Side-chain replacements in a minibinder against FliS

The target is the flagellar export chaperone FliS from Armatimonas sp.

Target sequence: MVGSYARSQYQEMQVQTTPERLVVMLYDGAIFALERALGAMRQGDIKLQAASITKAEEIICHLMGTLNMSAGPIAYDLDKIYRGCLVSLLTAHTYDDISGVQEVAGALSNLREGWAEAERKLAIERLNPTASLVGASA

Starting binder sequence: MSFFLEAYRIFRKSGGSPEAKKFLKPFFKVLLKAQFPNASDEKLEEVLDDFDDDQFEKIMMGLFGDELEEELKE

A model of the two together, with the target as the first chain:
Amino acid sequence: MVGSYARSQYQEMQVQTTPERLVVMLYDGAIFALERALGAMRQGDIKLQAASITKAEEIICHLMGTLNMSAGPIAYDLDKIYRGCLVSLLTAHTYDDISGVQEVAGALSNLREGWAEAERKLAIERLNPTASLVGASA
Amino acid sequence: MSFFLEAYRIFRKSGGSPEAKKFLKPFFKVLLKAQFPNASDEKLEEVLDDFDDDQFEKIMMGLFGDELEEELKE
């Protein structure tokens, strides 16, 4: 009984970080990790390279886990992109392939720009007076 | 080779015509809803109405870059 009420208040406290903004933040984290991996690869820092690629892989797996596969067939195309990124990172990590890491970072950067623009426009709607109504209506 | 990529090719060949954009938008709405499942259909349609050709291209390059790069080399 008490746990149900506590979760409701927790949800209200967490509303200021939207799921859409979280997706963009995850993209930024993955891209940052890949940029760190590239720097490590150029310096021969094998431990930092491995940790950085693993971090990017973890973030990509999280993004895959958040996909709404019921949205339609196109969700499977996005799922394939994430899986392809993971395969590419495994291959690039195994063979020290800097180009492979750069390609994944580029693909994520392109997607990130589209997601970020969509998130920005959704956030601007919240700032409009007509959009200041509680948007979390059922 | 999804139907989504075909719709985008039509959009590019049209020079971004309003008719081709109207045809393309439902595909992008499904895509956005897949990653942004909590955004409403109405809000996503408003967002997509305001997308530039550049913004559509960025997403398509992220999804289908290898296939689109082949076309761009022509």

All structures and binding outcomes here are computed predictions, and none has been measured.

1. Problem: K33P replaces a lysine in the binder's second helix that only grazes the target's N68 and A71. Compared with the starting design, is predicted binding up, down or flat?

Solution: Down, sharply, and the starting design stays. The model can no longer place the binder reliably. Since the lysine contributes little contact, the likely cause lies in the backbone: proline lacks the amide hydrogen a helix needs and may distort this target-facing stretch.

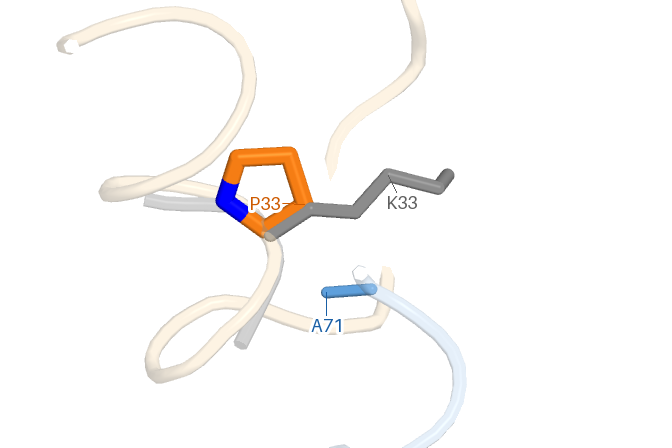
K33P beside the target's A71, with the old side chain in gray, the new one in orange and target residues in blue. The close-ups each come from a single predicted structure, whose polar contacts are dashed; the text counts only contacts that most of the models share.

2. Problem: I59, in the binder's fourth helix, rests against the target's G114. Is I59H expected to make the binder stick better?

Solution: No, it makes predicted binding much worse and is dropped. No dependable bound structure emerges. Glycine leaves a shallow spot on the target's helix, which probably suits a nonpolar side chain better than histidine's polar ring.

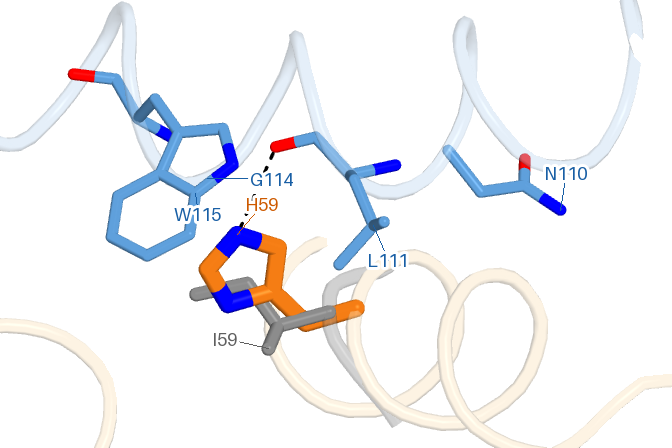
I59H with the target's N110, L111, G114 and W115.

3. Problem: F36, in the loop after the binder's second helix, lies against the target's E20, V23, W115 and L122. Does F36H strengthen or weaken the modelled complex?

Solution: It weakens it greatly, leaving the binder's position uncertain, so F36 stays. Histidine is aromatic but smaller and more polar, and presumably cannot fill this largely hydrophobic pocket as phenylalanine does.

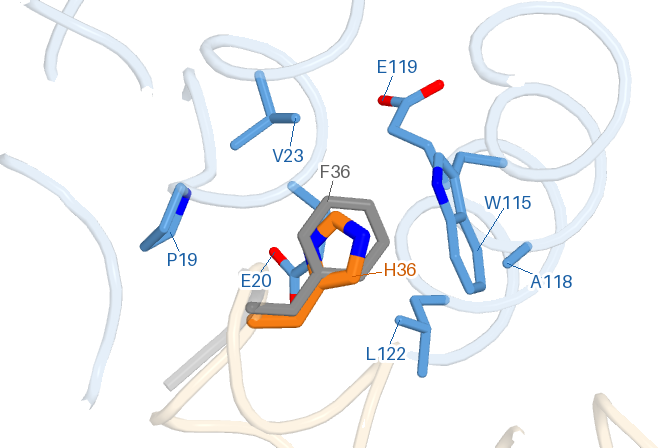
F36H among target residues including E20, V23, W115 and L122.

4. Problem: L63, in the binder's fourth helix, nestles against the target's L78, I81 and L111. What does L63V do to predicted binding?

Solution: It impairs it and is discarded. The variant has no trustworthy docked arrangement to inspect. Valine is shorter and less favorable in helices, so it may fall short of this hydrophobic patch.

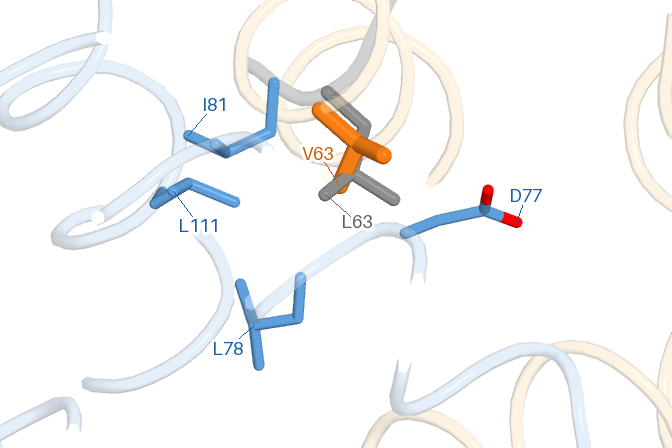
L63V with the target's D77, L78, I81 and L111.

5. Problem: The binder's loop residue P37 leans on the target's N68. With P37T, is the binder predicted to become less sticky?

Solution: Yes, less sticky, so the proline stays. The model is unsure how this variant sits. Proline restricts the backbone, and losing it may loosen the loop that also carries the binder's F36.

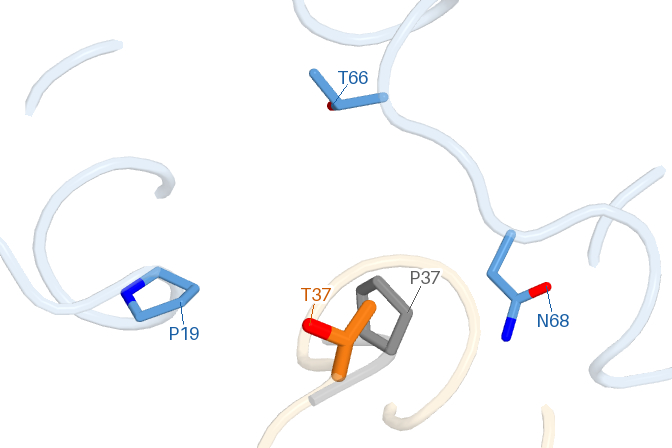
P37T near the target's P19, T66 and N68.

6. Problem: N38, in the same binder loop, touches the target's P19. After N38D, is computed binding up, down or flat?

Solution: Flat, and the replacement is not adopted. Aspartate touches P19 just as asparagine does. The two are similar in shape, and the added charge appears to matter little here.

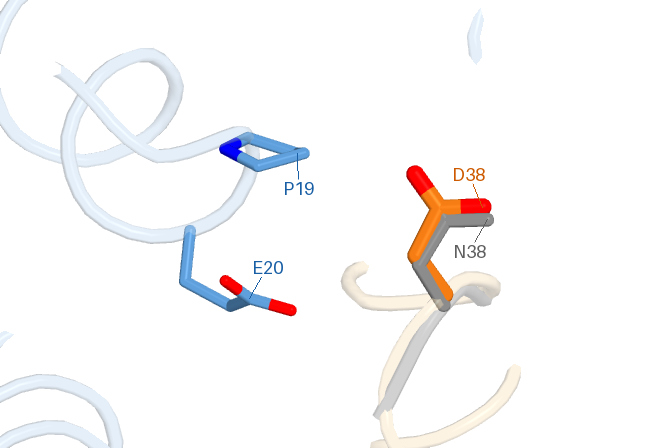
N38D beside the target's P19 and E20.

7. Problem: F4, in the binder's first helix, sits against the target's I74. Is F4L expected to give a tighter hold on the target?

Solution: Yes, it improves predicted binding, and this becomes the best design so far. Leucine keeps the contact with I74, while the binder's I59 now reaches the target's W115. The smaller side chain may let the helices settle more snugly, though the contacts do not establish how.

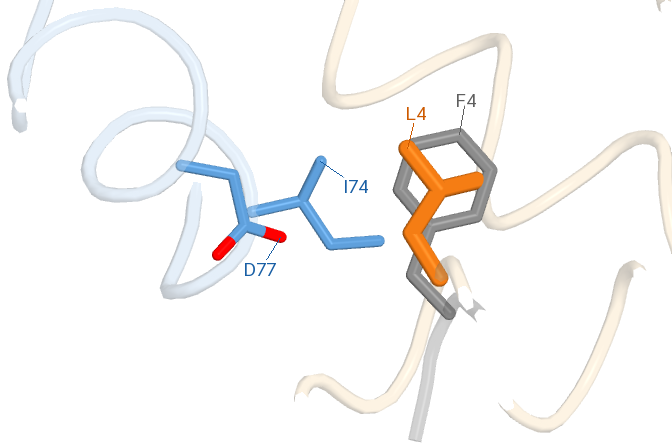
F4L with the target's I74 and D77.

8. Problem: G62, in the binder's fourth helix, makes only faint contact with the target's I81, A107, N110 and L111. Added to the F4L design, does G62R strengthen or weaken the predicted complex?

Solution: It weakens it severely and is rejected. No convincing binding arrangement is found. Glycine probably lets the helices approach closely, leaving little room for a long, charged arginine against a mostly nonpolar surface.

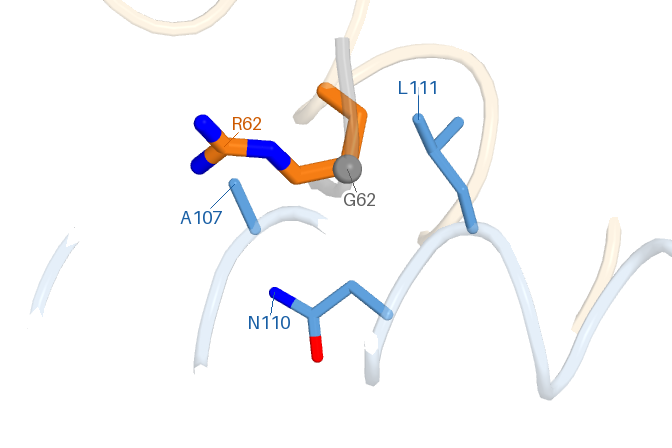
G62R facing the target's A107, N110 and L111.

9. Problem: P37Q replaces the binder's loop proline, which rests on the target's N68. What is the effect on modelled binding?

Solution: It impairs it, and the F4L design stands. Glutamine keeps the N68 contact and adds a hydrogen bond to the backbone of the target's T66. However, the binder's K33 loses contact with the target's A71, and its I59 with the target's W115. As threonine also fares worse here, proline's shaping of the loop seems worth more than a new hydrogen bond.

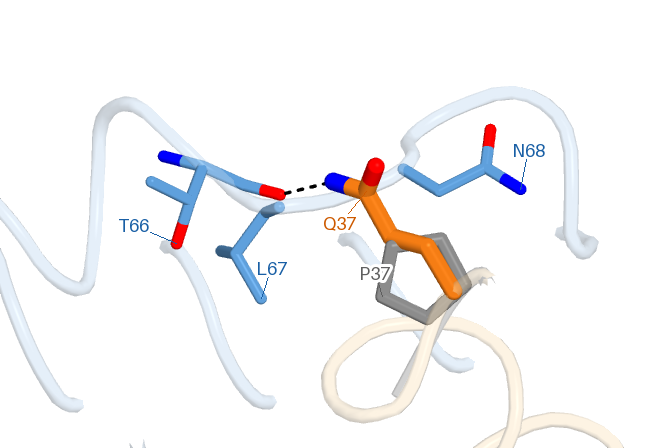
P37Q with the target's T66, L67 and N68.

10. Problem: L31, in the binder's second helix, fits against the target's I74, L78 and W115. Does L31Y leave the binder less sticky in the prediction?

Solution: Yes, far less sticky, and leucine is retained. The model fails to settle on a bound position. Tyrosine likely crowds this hydrophobic site and brings a hydroxyl that is costly to bury.

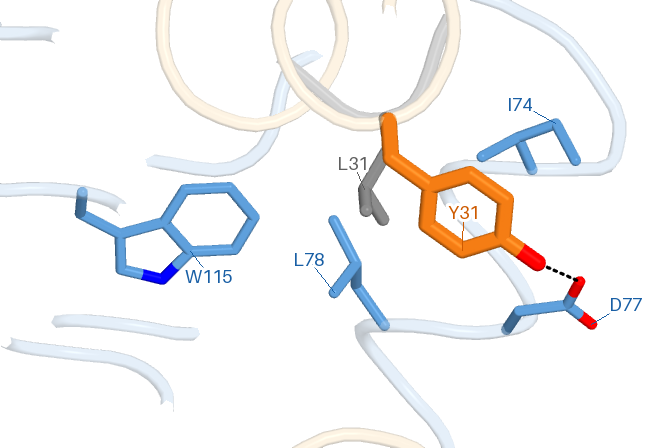
L31Y among the target's I74, D77, L78 and W115.

11. Problem: F36I replaces the binder's loop phenylalanine, which contacts the target's E20, V23, W115 and L122. Is predicted binding up, down or flat?

Solution: Down by a wide margin, with no reliable placement of the binder, so F36 again stays. Histidine offers a ring and isoleucine offers hydrophobicity, yet neither suffices. The pocket seems to need both, in a large, flat, nonpolar side chain.

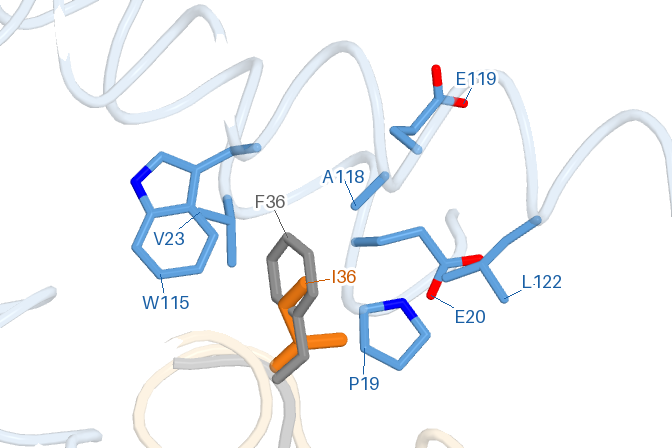
F36I among target residues including E20, V23, W115 and L122.

12. Problem: A34, in the binder's second helix, touches the target's A75 and forms a backbone-to-backbone hydrogen bond with the target's N68. Is A34G expected to help the binder stick?

Solution: No, it makes predicted binding worse and is set aside. The hydrogen bond survives, but the A75 contact disappears with the methyl group. That lost packing, perhaps together with glycine's greater flexibility, is the likely cost.

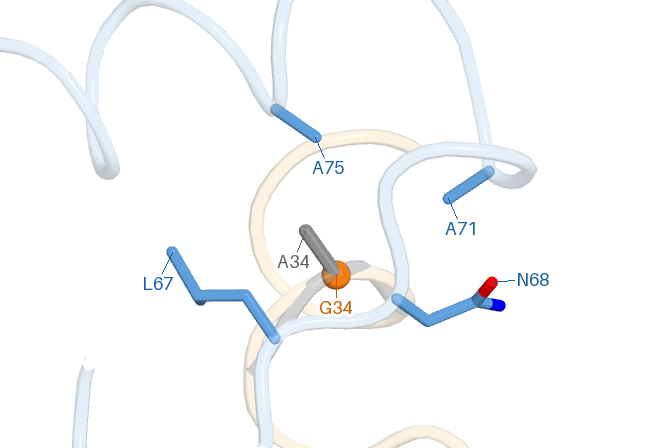
A34G with the target's L67, N68, A71 and A75.

13. Problem: In the best design so far, K43 in the binder's third helix just brushes the target's L122 and R126. Does K43E strengthen or weaken the computed complex?

Solution: It strengthens it greatly and is carried forward with F4L. Glutamate lies against both residues and forms a salt bridge with R126. Elsewhere, the binder's F36 gains contact with the target's E119, and its F64 with the target's D77. Turning a like charge near the arginine into an opposite one probably draws the surfaces together.

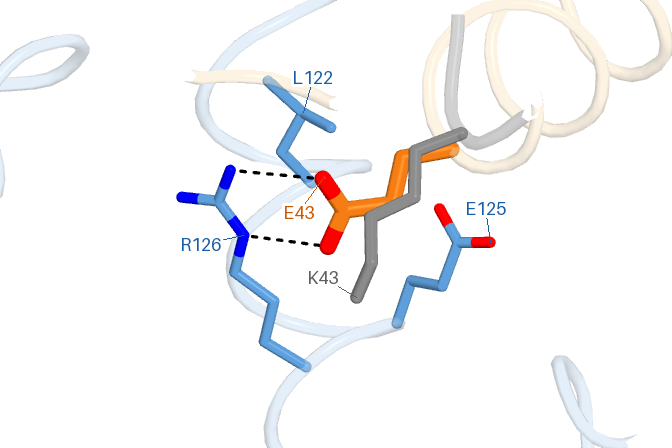
K43E with the target's L122, E125 and R126.

14. Problem: F51, in the loop between the binder's third and fourth helices, rests on the target's A118. How does F51W affect predicted binding?

Solution: It impairs it, so the design with F4L and K43E remains. Tryptophan only skims the target's G114, E117 and A118. The larger ring apparently cannot seat itself where phenylalanine does, so more bulk gives poorer contact.

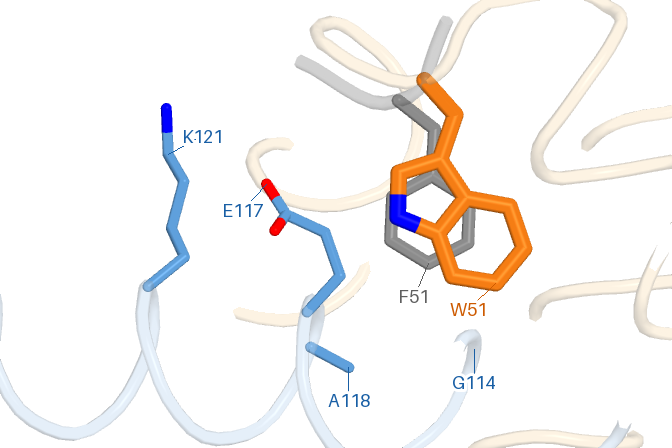
F51W near the target's G114, E117, A118 and K121.

15. Problem: V30, in the binder's second helix, lies against the target's A71, G72 and I74. With V30I, is the binder expected to become less sticky?

Solution: No, it is predicted to be about equally sticky, and valine is kept. Isoleucine touches the same residues, suggesting that the site has room for the extra carbon but gains little from it.

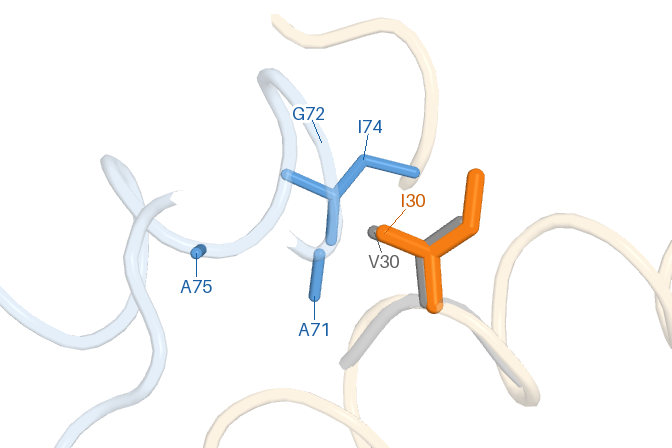
V30I with the target's A71, G72, I74 and A75.

16. Problem: Q55, in the binder's fourth helix, lies against the target's E117 and hydrogen-bonds to both that residue and the target's K121. After Q55I, is modelled binding up, down or flat?

Solution: Up, and Q55I joins F4L and K43E in the best design so far. Isoleucine gives up the hydrogen bonds but still presses on E117, which the binder's F51 now touches too. Exposed hydrogen bonds compete with water, so nonpolar packing along the glutamate's carbon chain may be worth more.

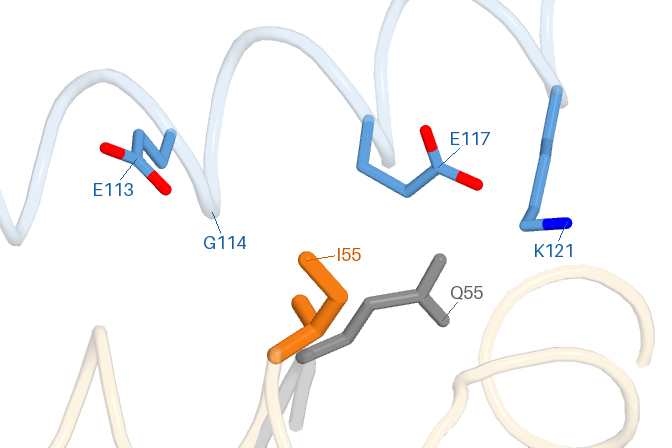
Q55I with the target's E113, G114, E117 and K121.

17. Problem: A20, in the binder's second helix, has no consistent contact with the target. Is A20T predicted to make the binder stick better?

Solution: No, it makes predicted binding worse and is not kept. Threonine makes no lasting contact either, so the interface does not explain the result. One possibility is that this branched residue, less favorable in helices than alanine, disturbs the binder's own fold.

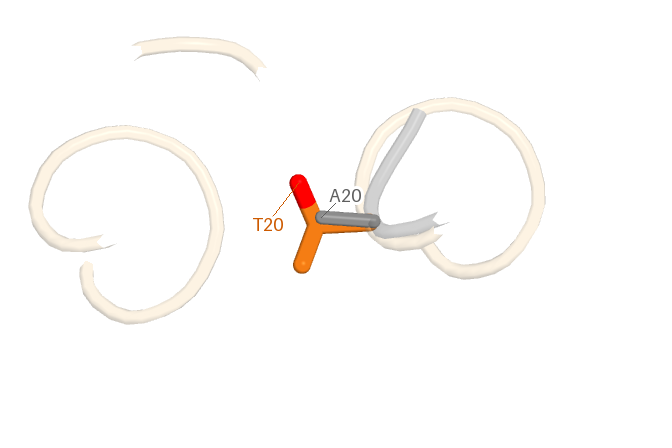
A20T, with no target residue close enough to be drawn.

The best design overall comes from round 16 and carries F4L, K43E and Q55I. Its interface is modelled with confidence, and its predicted binding is far better than that of the starting design.

Final binder sequence: MSFLLEAYRIFRKSGGSPEAKKFLKPFFKVLLKAQFPNASDEELEEVLDDFDDDIFEKIMMGLFGDELEEELKE

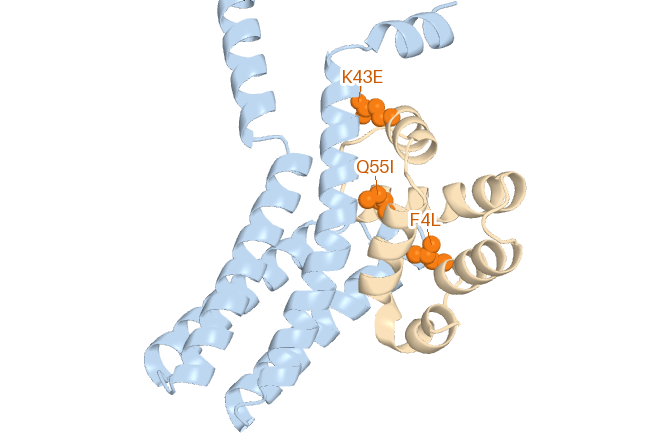
The whole final complex, with the target in pale blue, the binder in pale orange and side chains that differ from the start as orange spheres.

Against FliS, the predictions favor a closely fitted hydrophobic center. The binder's F36 supplies a large nonpolar ring for the target's V23, W115 and L122. Binder leucines at 31 and 63 cover the target's I74, L78, I81, L111 and W115 between them, and I59 gives a nonpolar face to the target's G114. Binder position 4 does better with leucine than phenylalanine, 30 accepts valine or isoleucine, and 51 prefers phenylalanine to tryptophan. The binder's A34, P37 and G62 are worth keeping, probably for close fit and backbone shape.

Around this center, the predictions favor glutamate at binder position 43, opposite the target's R126, and isoleucine at 55, against the target's E117, while 38 tolerates asparagine or aspartate. The final model also has the binder's Q35 hydrogen-bonding to the target's T66 and Y82, and its D50 forming a salt bridge with the target's K121, though no round tests either position.

The predictions disfavor polar or oversized side chains in the hydrophobic center, shortening those that already fit, and proline within the binder's second helix. They also caution against assuming that an added hydrogen bond will help, or that a position away from the target is free to change.